The site on the bacterial nucleoid-associated protein KKB10_03120 posed a problem of mixed chemistry. Its strands presented hydrophobic side chains among small polar ones and an aspartate, while a neighboring helix presented lysine and arginine. A binder had to cover the nonpolar surface without leaving polar or charged groups buried and unpaired.

Target sequence: MSMFNKLKEVKDMRDQAKQLQNQLSQESVMTSSEGGKINLVMDGNQTVVSLDINPELLTPDKKEELEKGLRNVFNEAVKKIQRVIAQKMQAGNFKMPNLG

Starting antibody Fv: VH: EVQLQESGPSLVKPSQTLSLTCSVTGDSVTLGALSWIRKFPGNKLEYMGYIYKGGITSYHPSLKSRISITRDTSKNQHYLQLSSVTTEDTATYYCANNYLSYWGEGTLVTVSA VL: DIVLTQSPATLSVTPGDSVSLSCRASQSVYLALHWYQQKSHESPRLLIKYVSILQSGIPSRFSGSGSGTDFTLSINSVETEDFGMYFCQQDEAQPYTFGGGTKLEIK

Here is the predicted structure of the unmutated complex.
Amino acid sequence: MSMFNKLKEVKDMRDQAKQLQNQLSQESVMTSSEGGKINLVMDGNQTVVSLDINPELLTPDKKEELEKGLRNVFNEAVKKIQRVIAQKMQAGNFKMPNLG
Amino acid sequence: EVQLQESGPSLVKPSQTLSLTCSVTGDSVTLGALSWIRKFPGNKLEYMGYIYKGGITSYHPSLKSRISITRDTSKNQHYLQLSSVTTEDTATYYCANNYLSYWGEGTLVTVSA
Amino acid sequence: DIVLTQSPATLSVTPGDSVSLSCRASQSVYLALHWYQQKSHESPRLLIKYVSILQSGIPSRFSGSGSGTDFTLSINSVETEDFGMYFCQQDEAQPYTFGGGTKLEIK
């Protein structure tokens, strides 16, 4: 196989990965913790696209509450977004990249 | 502790735009997401949508062509606009935080000729 | 859309009775199921978040259980202030939806 053909194959795989990333970025979930004082939005690429922390949690005496709340919103968002993606893939709602 | 208060007209004519304001007072919950929910006659609740920090919105699909949720952070106010209303939009409208632990008092909006 | 079906539609009881209210989801909402109370002329009040997490200020006679598609709100020894509407709500998938409600009324 020529070096030119190998370079074209790498470019095609990169283009297909970018197409999938664009589709996934259109899915999102929101999670909250600590009575609504911490809010997080995650997209289908598992990117945190927004994080909001109530400033009352930004003091030394709130450190443990903040840490617990952040773990909760992140872990729950990962679980939710994975479920959303799995459901949409099973229902055929994603346009799969052309591997040919 | 946070307090939410809806305001706006209680009577709107069909085909007009329903416009409501949610005023937020109290602690810094105003920096989080805000949701709009409505309760129809017959005790049916519908989650209409939200606006998140940075302007990210999500709308109920059946409302997406008619709804706009916006905010003015300098005034601690959030706004609901629902265009082309019909009598089926008659409901009590609530604003609430995203966790739905703090709700406004609600405002009844009647759509009638 | 995930449909939440609450039963019974109306539950008539005497104060002191213990009751269970059912919420069934048309598909799994995992633990993203929450419970609200609404009394006449009041706004909804959050009782329980994530199936079983009792909210601050809510009496311990309230509890929740279940997972997936089948959920229960229990009230141990109903008090007169407990009469009103009860709604379940899911936020696993958009659009977020509420159940049709159960009315708890005095017998």
């Amino acid at each position: 196989m020529s070096m030119f053909n190998k370079l074209k194959e790498v470019k095609d795989m990169r283009d297909q990965a970018k197409q999938l990333q664009n589709q996934l970025s259109q899915e999102s979930v929101m999670t909250s913790s600590e009575g609504g004082k911490i809010n997080l939005v995650m997209d289908g690429n598992q990117t945190v696209v927004s994080l909001d922390i109530n400033p009352e949690l930004l003091t030394p005496d709130k450190k443990e509450e903040l840490e617990k709340g952040l773990r909760n919103v992140f872990n729950e968002a990962v679980k939710k977004i994975q479920r959303v993606i799995a459901q949409k893939m099973q229902a055929g709602n994603f346009k799969m990249p052309n591997l040919g | 502790e946070v307090q939410l208060q809806e305001s706006g007209p209680s009577l709107v004519k069909p085909s007009q735009t329903l416009s409501l304001t949610c005023s937020v007072t109290g602690d810094s919950v105003t920096l989080g997401a805000l949701s709009w929910i409505r309760k129809f006659p017959g005790n049916k609740l519908e989650y209409m949508g939200y606006i998140y920090k940075g302007g990210i919105t999500s709308y109920h699909p059946s409302l997406k062509s008619r709804i706009s949720i916006t905010r003015d952070t300098s005034k601690n106010q959030h706004y609901l606009q629902l265009s082309s209303v019909t009598t089926e939009d008659t409901a009590t409208y609530y604003c609430a935080n995203n966790y739905l632990s703090y709700w406004g008092e609600g405002t009844l909006v009647t759509v009638s000729a | 859309d995930i449909v939440l079906t609450q039963s019974p539609a109306t539950l008539s009881v005497t104060p002191g009775d213990s009751v269970s209210l059912s919420c069934r989801a048309s598909q799994s909402v995992y633990l993203a199921l929450h419970w609200y109370q609404q009394k006449s002329h009041e706004s909804p009040r959050l009782l329980i978040k994530y199936v079983s997490i009792l909210q601050s200020g809510i009496p311990s006679r309230f509890s929740g259980s279940g997972s997936g598609t089948d959920f229960t709100l229990s009230i141990n020894s109903v008090e007169t202030e407990d009469f009103g509407m009860y709604f379940c709500q899911q936020d696993e998938a958009q659009p977020y939806t509420f159940g049709g409600g159960t009315k708890l009324e005095i017998k």

Residues were numbered sequentially along each chain, and antibody residues are labeled heavy or light. Nothing was measured in the laboratory: all structures and outcomes were computed.

The first variant combined heavy V29I, heavy Y99F and light E92L. Heavy V29 had made no steady target contact, heavy Y99 had lain against target S32, G35 and G36, and light E92 had formed a salt bridge with target R83. Together, the edits hurt predicted binding relative to the starting design, and no reliable pose emerged. Losing the salt bridge was a plausible cause, but it was not tested alone.

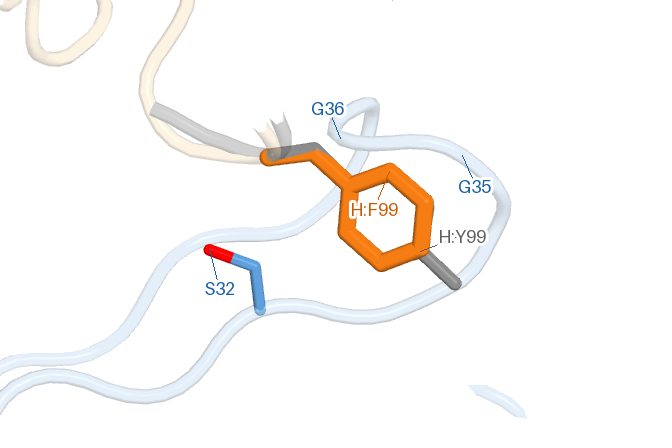
Heavy Y99F near target S32, G35 and G36, laid onto the earlier pose, with the old side chain gray, the new one orange and target residues blue. Only one of the repeated predictions is pictured each time, with dashes for its possible hydrogen bonds; some don't hold up in repeat predictions, and the text doesn't count them.

Heavy Y52N was paired with heavy Y99K. Heavy Y52, in CDR-H2, had covered target M30, N39, V41 and S50 and hydrogen-bonded to the backbone of N39 and L40, while heavy Y99 had met the target's glycine-containing loop. The pair seemed to hurt modelled binding. Its placement was uncertain, perhaps because two broad rings had given way to polar side chains.

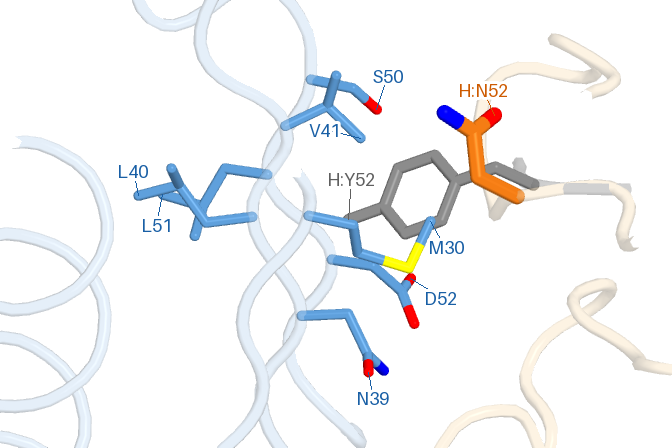
Heavy Y52N, laid onto the earlier pose, with target M30, N39 to V41 and S50 to D52.

Heavy Y52L and Y99H replaced the same two tyrosines, one on the strands and one at the loop. Relative to the starting design, this variant was predicted to bind about the same, and it was not kept. In a shifted pose, heavy L52 touched target V41 and V49, and heavy H99 touched G36 and hydrogen-bonded to S32. Heavy N98 lost its bond to target S32, while heavy Y50 gained one to target S28. The gains and losses may have balanced.

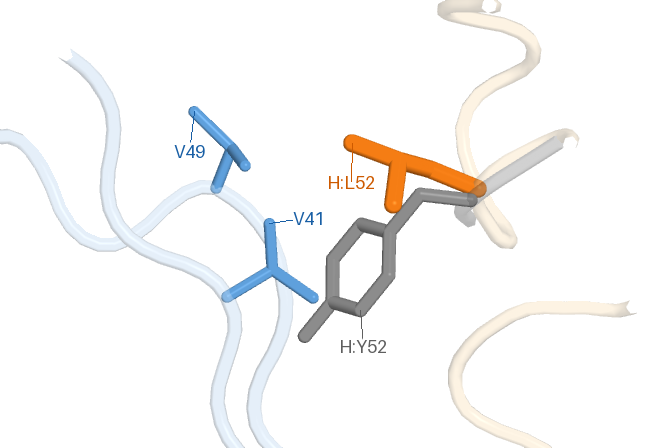
Heavy Y52L with target V41 and V49, the old binder laid onto the new pose.

The next variant carried heavy S28P and Y50L. Heavy S28 had lacked a steady target contact, and heavy Y50 had rested on target M30. In the prediction, variant and starting design bound about equally, so neither edit was retained. The proline made no steady contact and the leucine still reached M30, although the binder moved and heavy A33 and Y52 lost contact with target M30 and S50, respectively. An aliphatic side chain apparently could also cover the methionine.

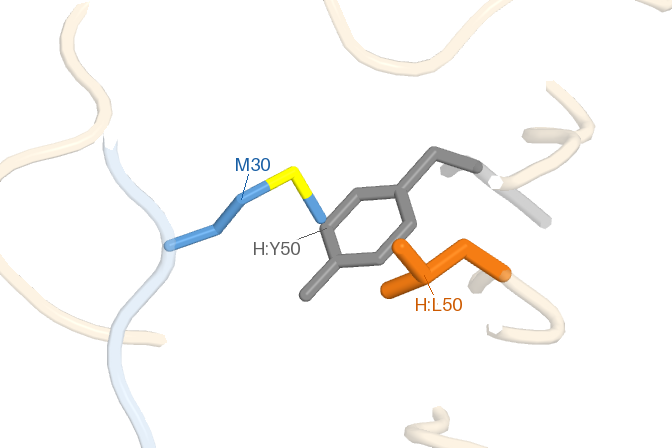
Heavy Y50L with target M30.

Heavy Y52H was combined with light Y30D. The heavy tyrosine had spanned the target's strands, and the light one had leaned on target R83. This variant seemed, by computation, to bind less strongly than the starting design, and it had no dependable pose. Aspartate might have paired with the arginine, but any such benefit evidently did not offset the replacement of the two tyrosines.

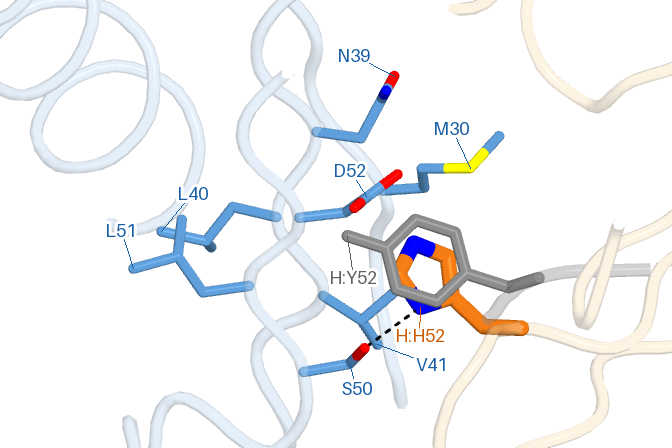
Heavy Y52H with target M30, N39 to V41 and S50 to D52.

Heavy Y99A, made alone, removed the CDR-H3 ring that had lain over target S32, G35 and G36. The edit was expected to weaken the complex. The antibody could no longer be placed with confidence, suggesting that in this design a methyl group was too small to cover the loop.

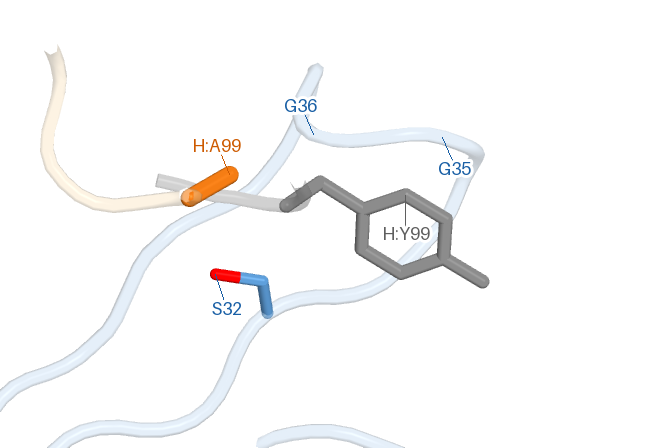
Heavy Y99A with target S32, G35 and G36.

Heavy Y52F removed only the hydroxyl from the tyrosine that had hydrogen-bonded to the backbone of target N39 and L40. This edit helped predicted binding and gave the best design so far. The phenylalanine lost those bonds but covered target M30, N39, L40, V41 and S50, while heavy A33 slipped off M30. The ring's nonpolar contact probably mattered more than the hydrogen bonds, which may not have repaid the cost of burying a hydroxyl.

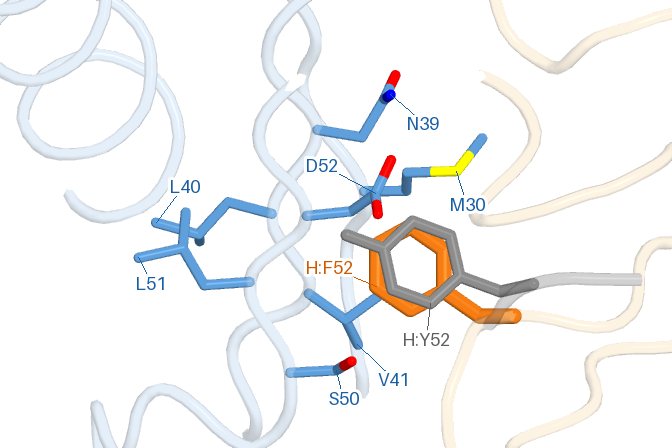
Heavy Y52F with target M30, N39 to V41 and S50 to D52.

On that design, heavy F52G removed the ring from the strands, and heavy Y99R replaced the tyrosine beside target S32, G35 and G36. The combination appeared to hurt modelled binding severely, and no credible pose was found. Glycine could not replace the broad surface of phenylalanine, although the added charge may also have contributed.

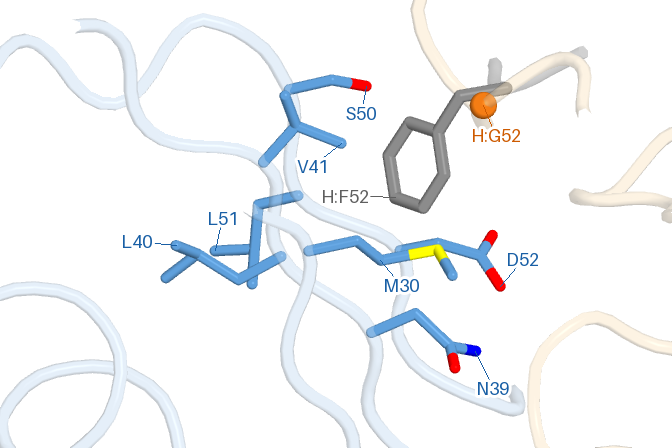
Heavy F52G, laid onto the earlier pose, with target M30, N39 to V41 and S50 to D52.

Heavy Y99N placed a short amide where the tyrosine had covered the target loop. Relative to the best design so far, it was predicted to bind worse. The asparagine only grazed target S32, G35 and G36, and light E92 lost its close packing against target R83. As with alanine, the likely cost was coverage given up with nothing gained elsewhere.

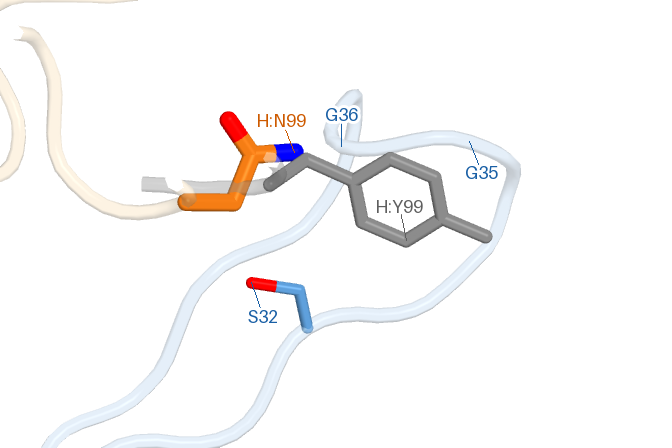
Heavy Y99N with target S32, G35 and G36.

Light D91E and E92V altered the acidic pair in CDR-L3. In the starting design, light D91 had formed a backbone hydrogen bond and a salt bridge with target K80, and light E92 a salt bridge with R83. Against the best design so far, the computed binding was far weaker, with no well-defined pose. Valine removed a charge facing the basic helix and glutamate lengthened the other side chain, so either could have spoiled the pairing.

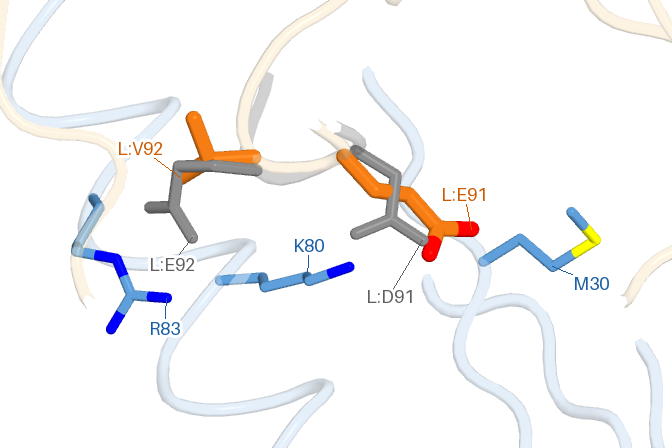
Light E92V and D91E, laid onto the earlier pose, with target M30, K80 and R83.

Heavy I56Y was made together with heavy Y99Q. Heavy I56, in CDR-H2, had touched target V49, and heavy Y99 had covered the loop. The variant seemed to bind more strongly in the prediction and became the best design so far. Heavy Y56 reached target V41 as well as V49 and hydrogen-bonded to target S28, whereas heavy Q99 only brushed the loop. Light Q27 and Q94 gained hydrogen bonds to target Q87 and S28, respectively. Heavy K53 and light Y50 lost hydrogen bonds to target S50 and S32, and light D91 lost its salt bridge. Wider coverage of the valines may have outweighed these losses, but neither edit was isolated.

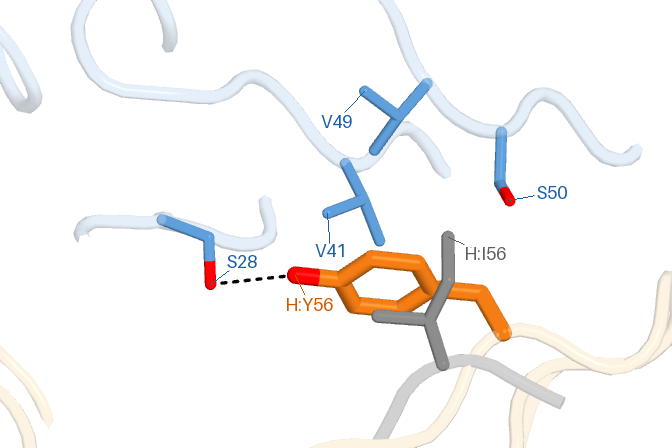
Heavy I56Y with target S28, V41, V49 and S50.

Light D91S replaced an aspartate that now held target K80 only through a backbone hydrogen bond. The edit was expected to weaken the complex. Serine kept that bond, but light Q94 lost its hydrogen bond to target S28. The aspartate may have helped to position CDR-L3 or attracted the basic helix from a distance.

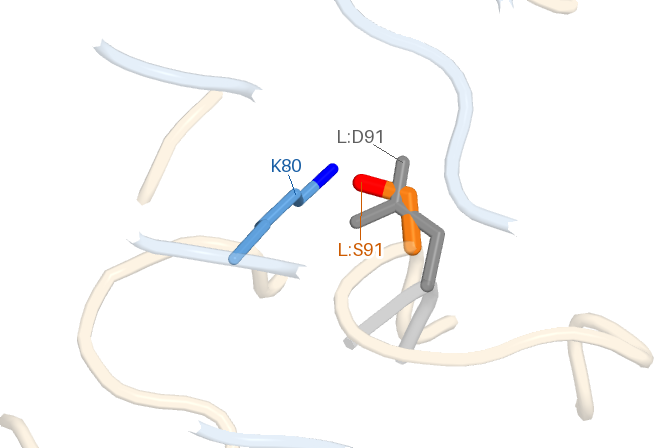
Light D91S with target K80.

Heavy F52Y restored the earlier hydroxyl, and heavy Y56M accompanied it. Heavy F52 had covered target M30, N39 to V41 and S50 to D52, while heavy Y56 had touched both valines and bonded to target S28. The pair greatly hurt predicted binding and left the pose unresolved. This agreed with the earlier preference for phenylalanine, although trading the second ring for a flexible methionine probably added to the loss.

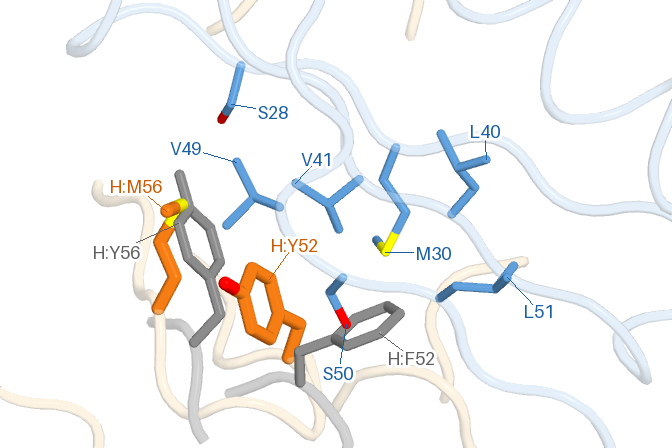
Heavy F52Y and Y56M with target S28, M30, L40, V41 and V49 to L51.

Heavy A33V, heavy K53R and light A93P were introduced together. Heavy A33 had only skimmed target M30, heavy K53 had formed a salt bridge with target D52, and light A93 had touched target V84. The combination appeared to help modelled binding greatly and became the best design so far. The valine met target N39, the arginine kept the salt bridge, and the proline stayed against V84. Heavy Y56 gained contact with target S50 but lost its bond to S28, and heavy F52 left target L51. Valine may have filled space and proline stiffened CDR-L3, but these modest contact changes did not explain so large a gain or single out an edit.

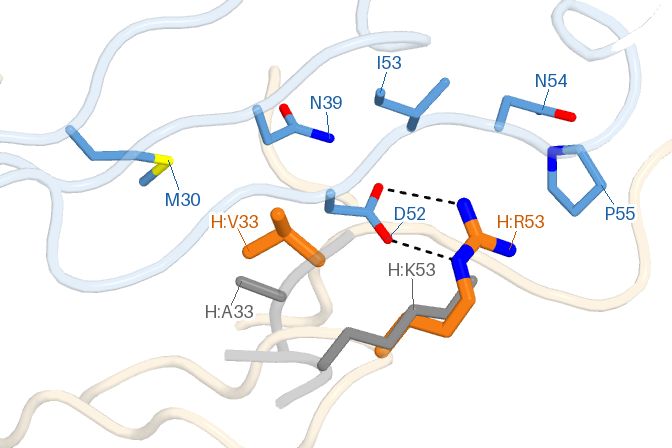
Heavy K53R and A33V with target M30, N39 and D52 to P55.

Light Q27T, Q94N and Y96V shortened three side chains. Light Q27 had hydrogen-bonded to target Q87, light Q94 had bonded to the side chain and backbone of target S28, and light Y96 had just reached target M30. Relative to the best design so far, predicted binding was about the same, and the edits were not kept. Asparagine preserved both bonds to S28, threonine scarcely met Q87, and valine made no steady contact. The amide seemed to work at either length, and the lost contacts were probably peripheral.

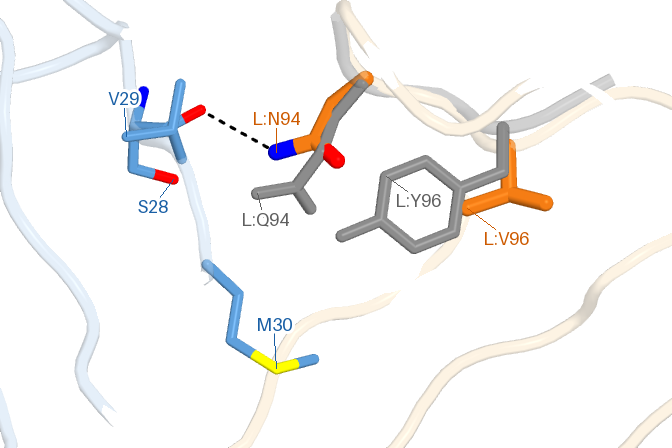
Light Q94N and Y96V with target S28, V29 and M30.

Heavy G32A was paired with light Y96R. The glycine had grazed target N39 and D52, and the tyrosine had grazed M30. Against the best design so far, the computed binding was far weaker. Alanine touched D52, arginine found no steady partner, heavy F52 traded target L40 for L51, and light Q94 lost both bonds to target S28. Since valine had been tolerated at light 96, an unpaired charge was a likelier problem than the missing ring, though the added methyl could also have disturbed the fit.

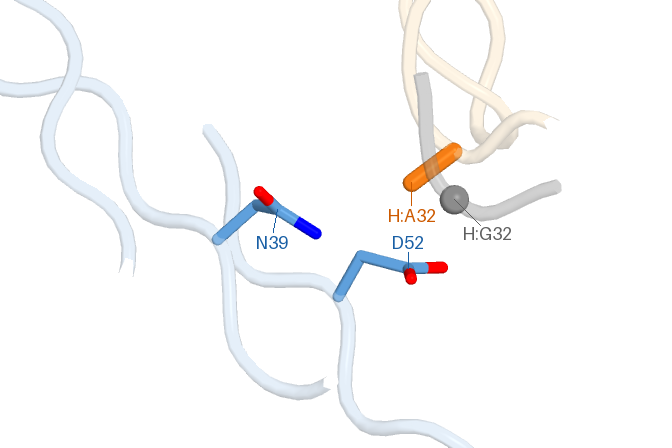
Heavy G32A with target N39 and D52.

Heavy R53S, light P93L and light Y96R formed another variant. Heavy R53 had held the salt bridge to target D52, light P93 had rested on V84, and light Y96 had faintly touched M30. In the prediction, it seemed to bind far less strongly than the best design so far. Serine offered D52 only a hydrogen bond, leucine still touched V84, and arginine hardly reached M30. Heavy F52 gained target L51, but light S28 lost a backbone hydrogen bond to target Q87. The lost ion pair, a looser loop and the new charge were all plausible causes.

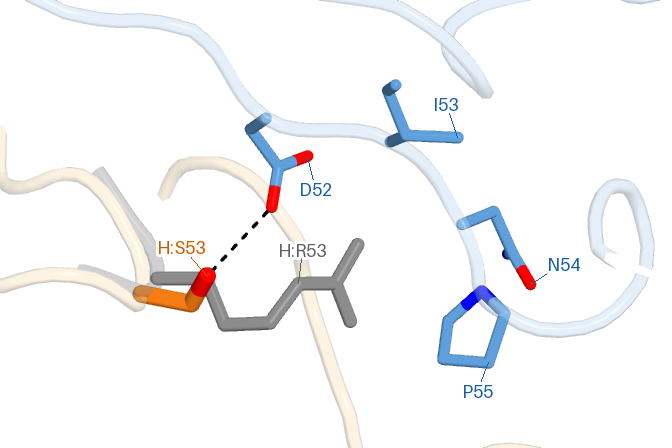
Heavy R53S with target D52, I53, N54 and P55.

The best design overall carried heavy A33V, Y52F, K53R, I56Y and Y99Q with light A93P. It was predicted to bind far better than the start, with a confidently modelled interface.

Final sequence: VH: EVQLQESGPSLVKPSQTLSLTCSVTGDSVTLGVLSWIRKFPGNKLEYMGYIFRGGYTSYHPSLKSRISITRDTSKNQHYLQLSSVTTEDTATYYCANNQLSYWGEGTLVTVSA VL: DIVLTQSPATLSVTPGDSVSLSCRASQSVYLALHWYQQKSHESPRLLIKYVSILQSGIPSRFSGSGSGTDFTLSINSVETEDFGMYFCQQDEPQPYTFGGGTKLEIK

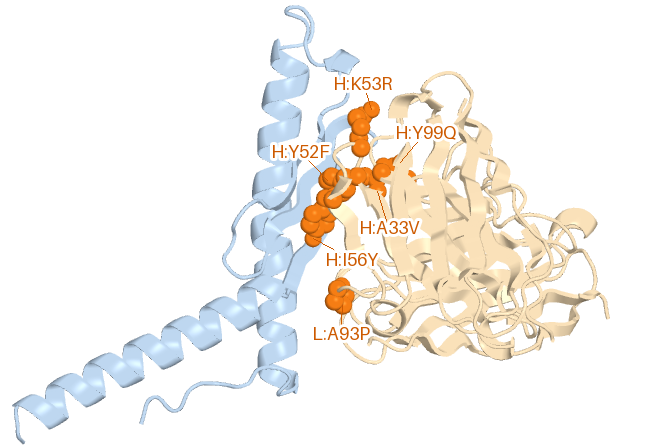
The final complex, with the target pale blue, the binder pale orange and side chains that differ from the start as orange spheres.

The predictions favored nonpolar coverage of the target's strands, flanked by complementary charges. Phenylalanine at heavy 52, over target M30, L40 and V41, was the only isolated improvement. Edits favored in combination included tyrosine at heavy 56 over V41 and V49, valine at heavy 33 against N39, arginine at heavy 53 opposite D52, and proline at light 93 against V84. Heavy 50 accepted tyrosine or leucine over M30, and heavy N98 bonded to target S32 and N39. On the light chain, the predictions favored keeping D91 and E92 toward target K80 and R83, Y30 against R83, and an amide at position 94 for target S28.

They disfavored alanine or asparagine at heavy 99 as lone edits, although glutamine was accepted there alongside heavy Y56. On the evidence of combined edits only, they also argued against glycine, asparagine or histidine at heavy 52, loss of the charge at heavy 53 or light 92, and arginine at light 96 beside the target's methionine.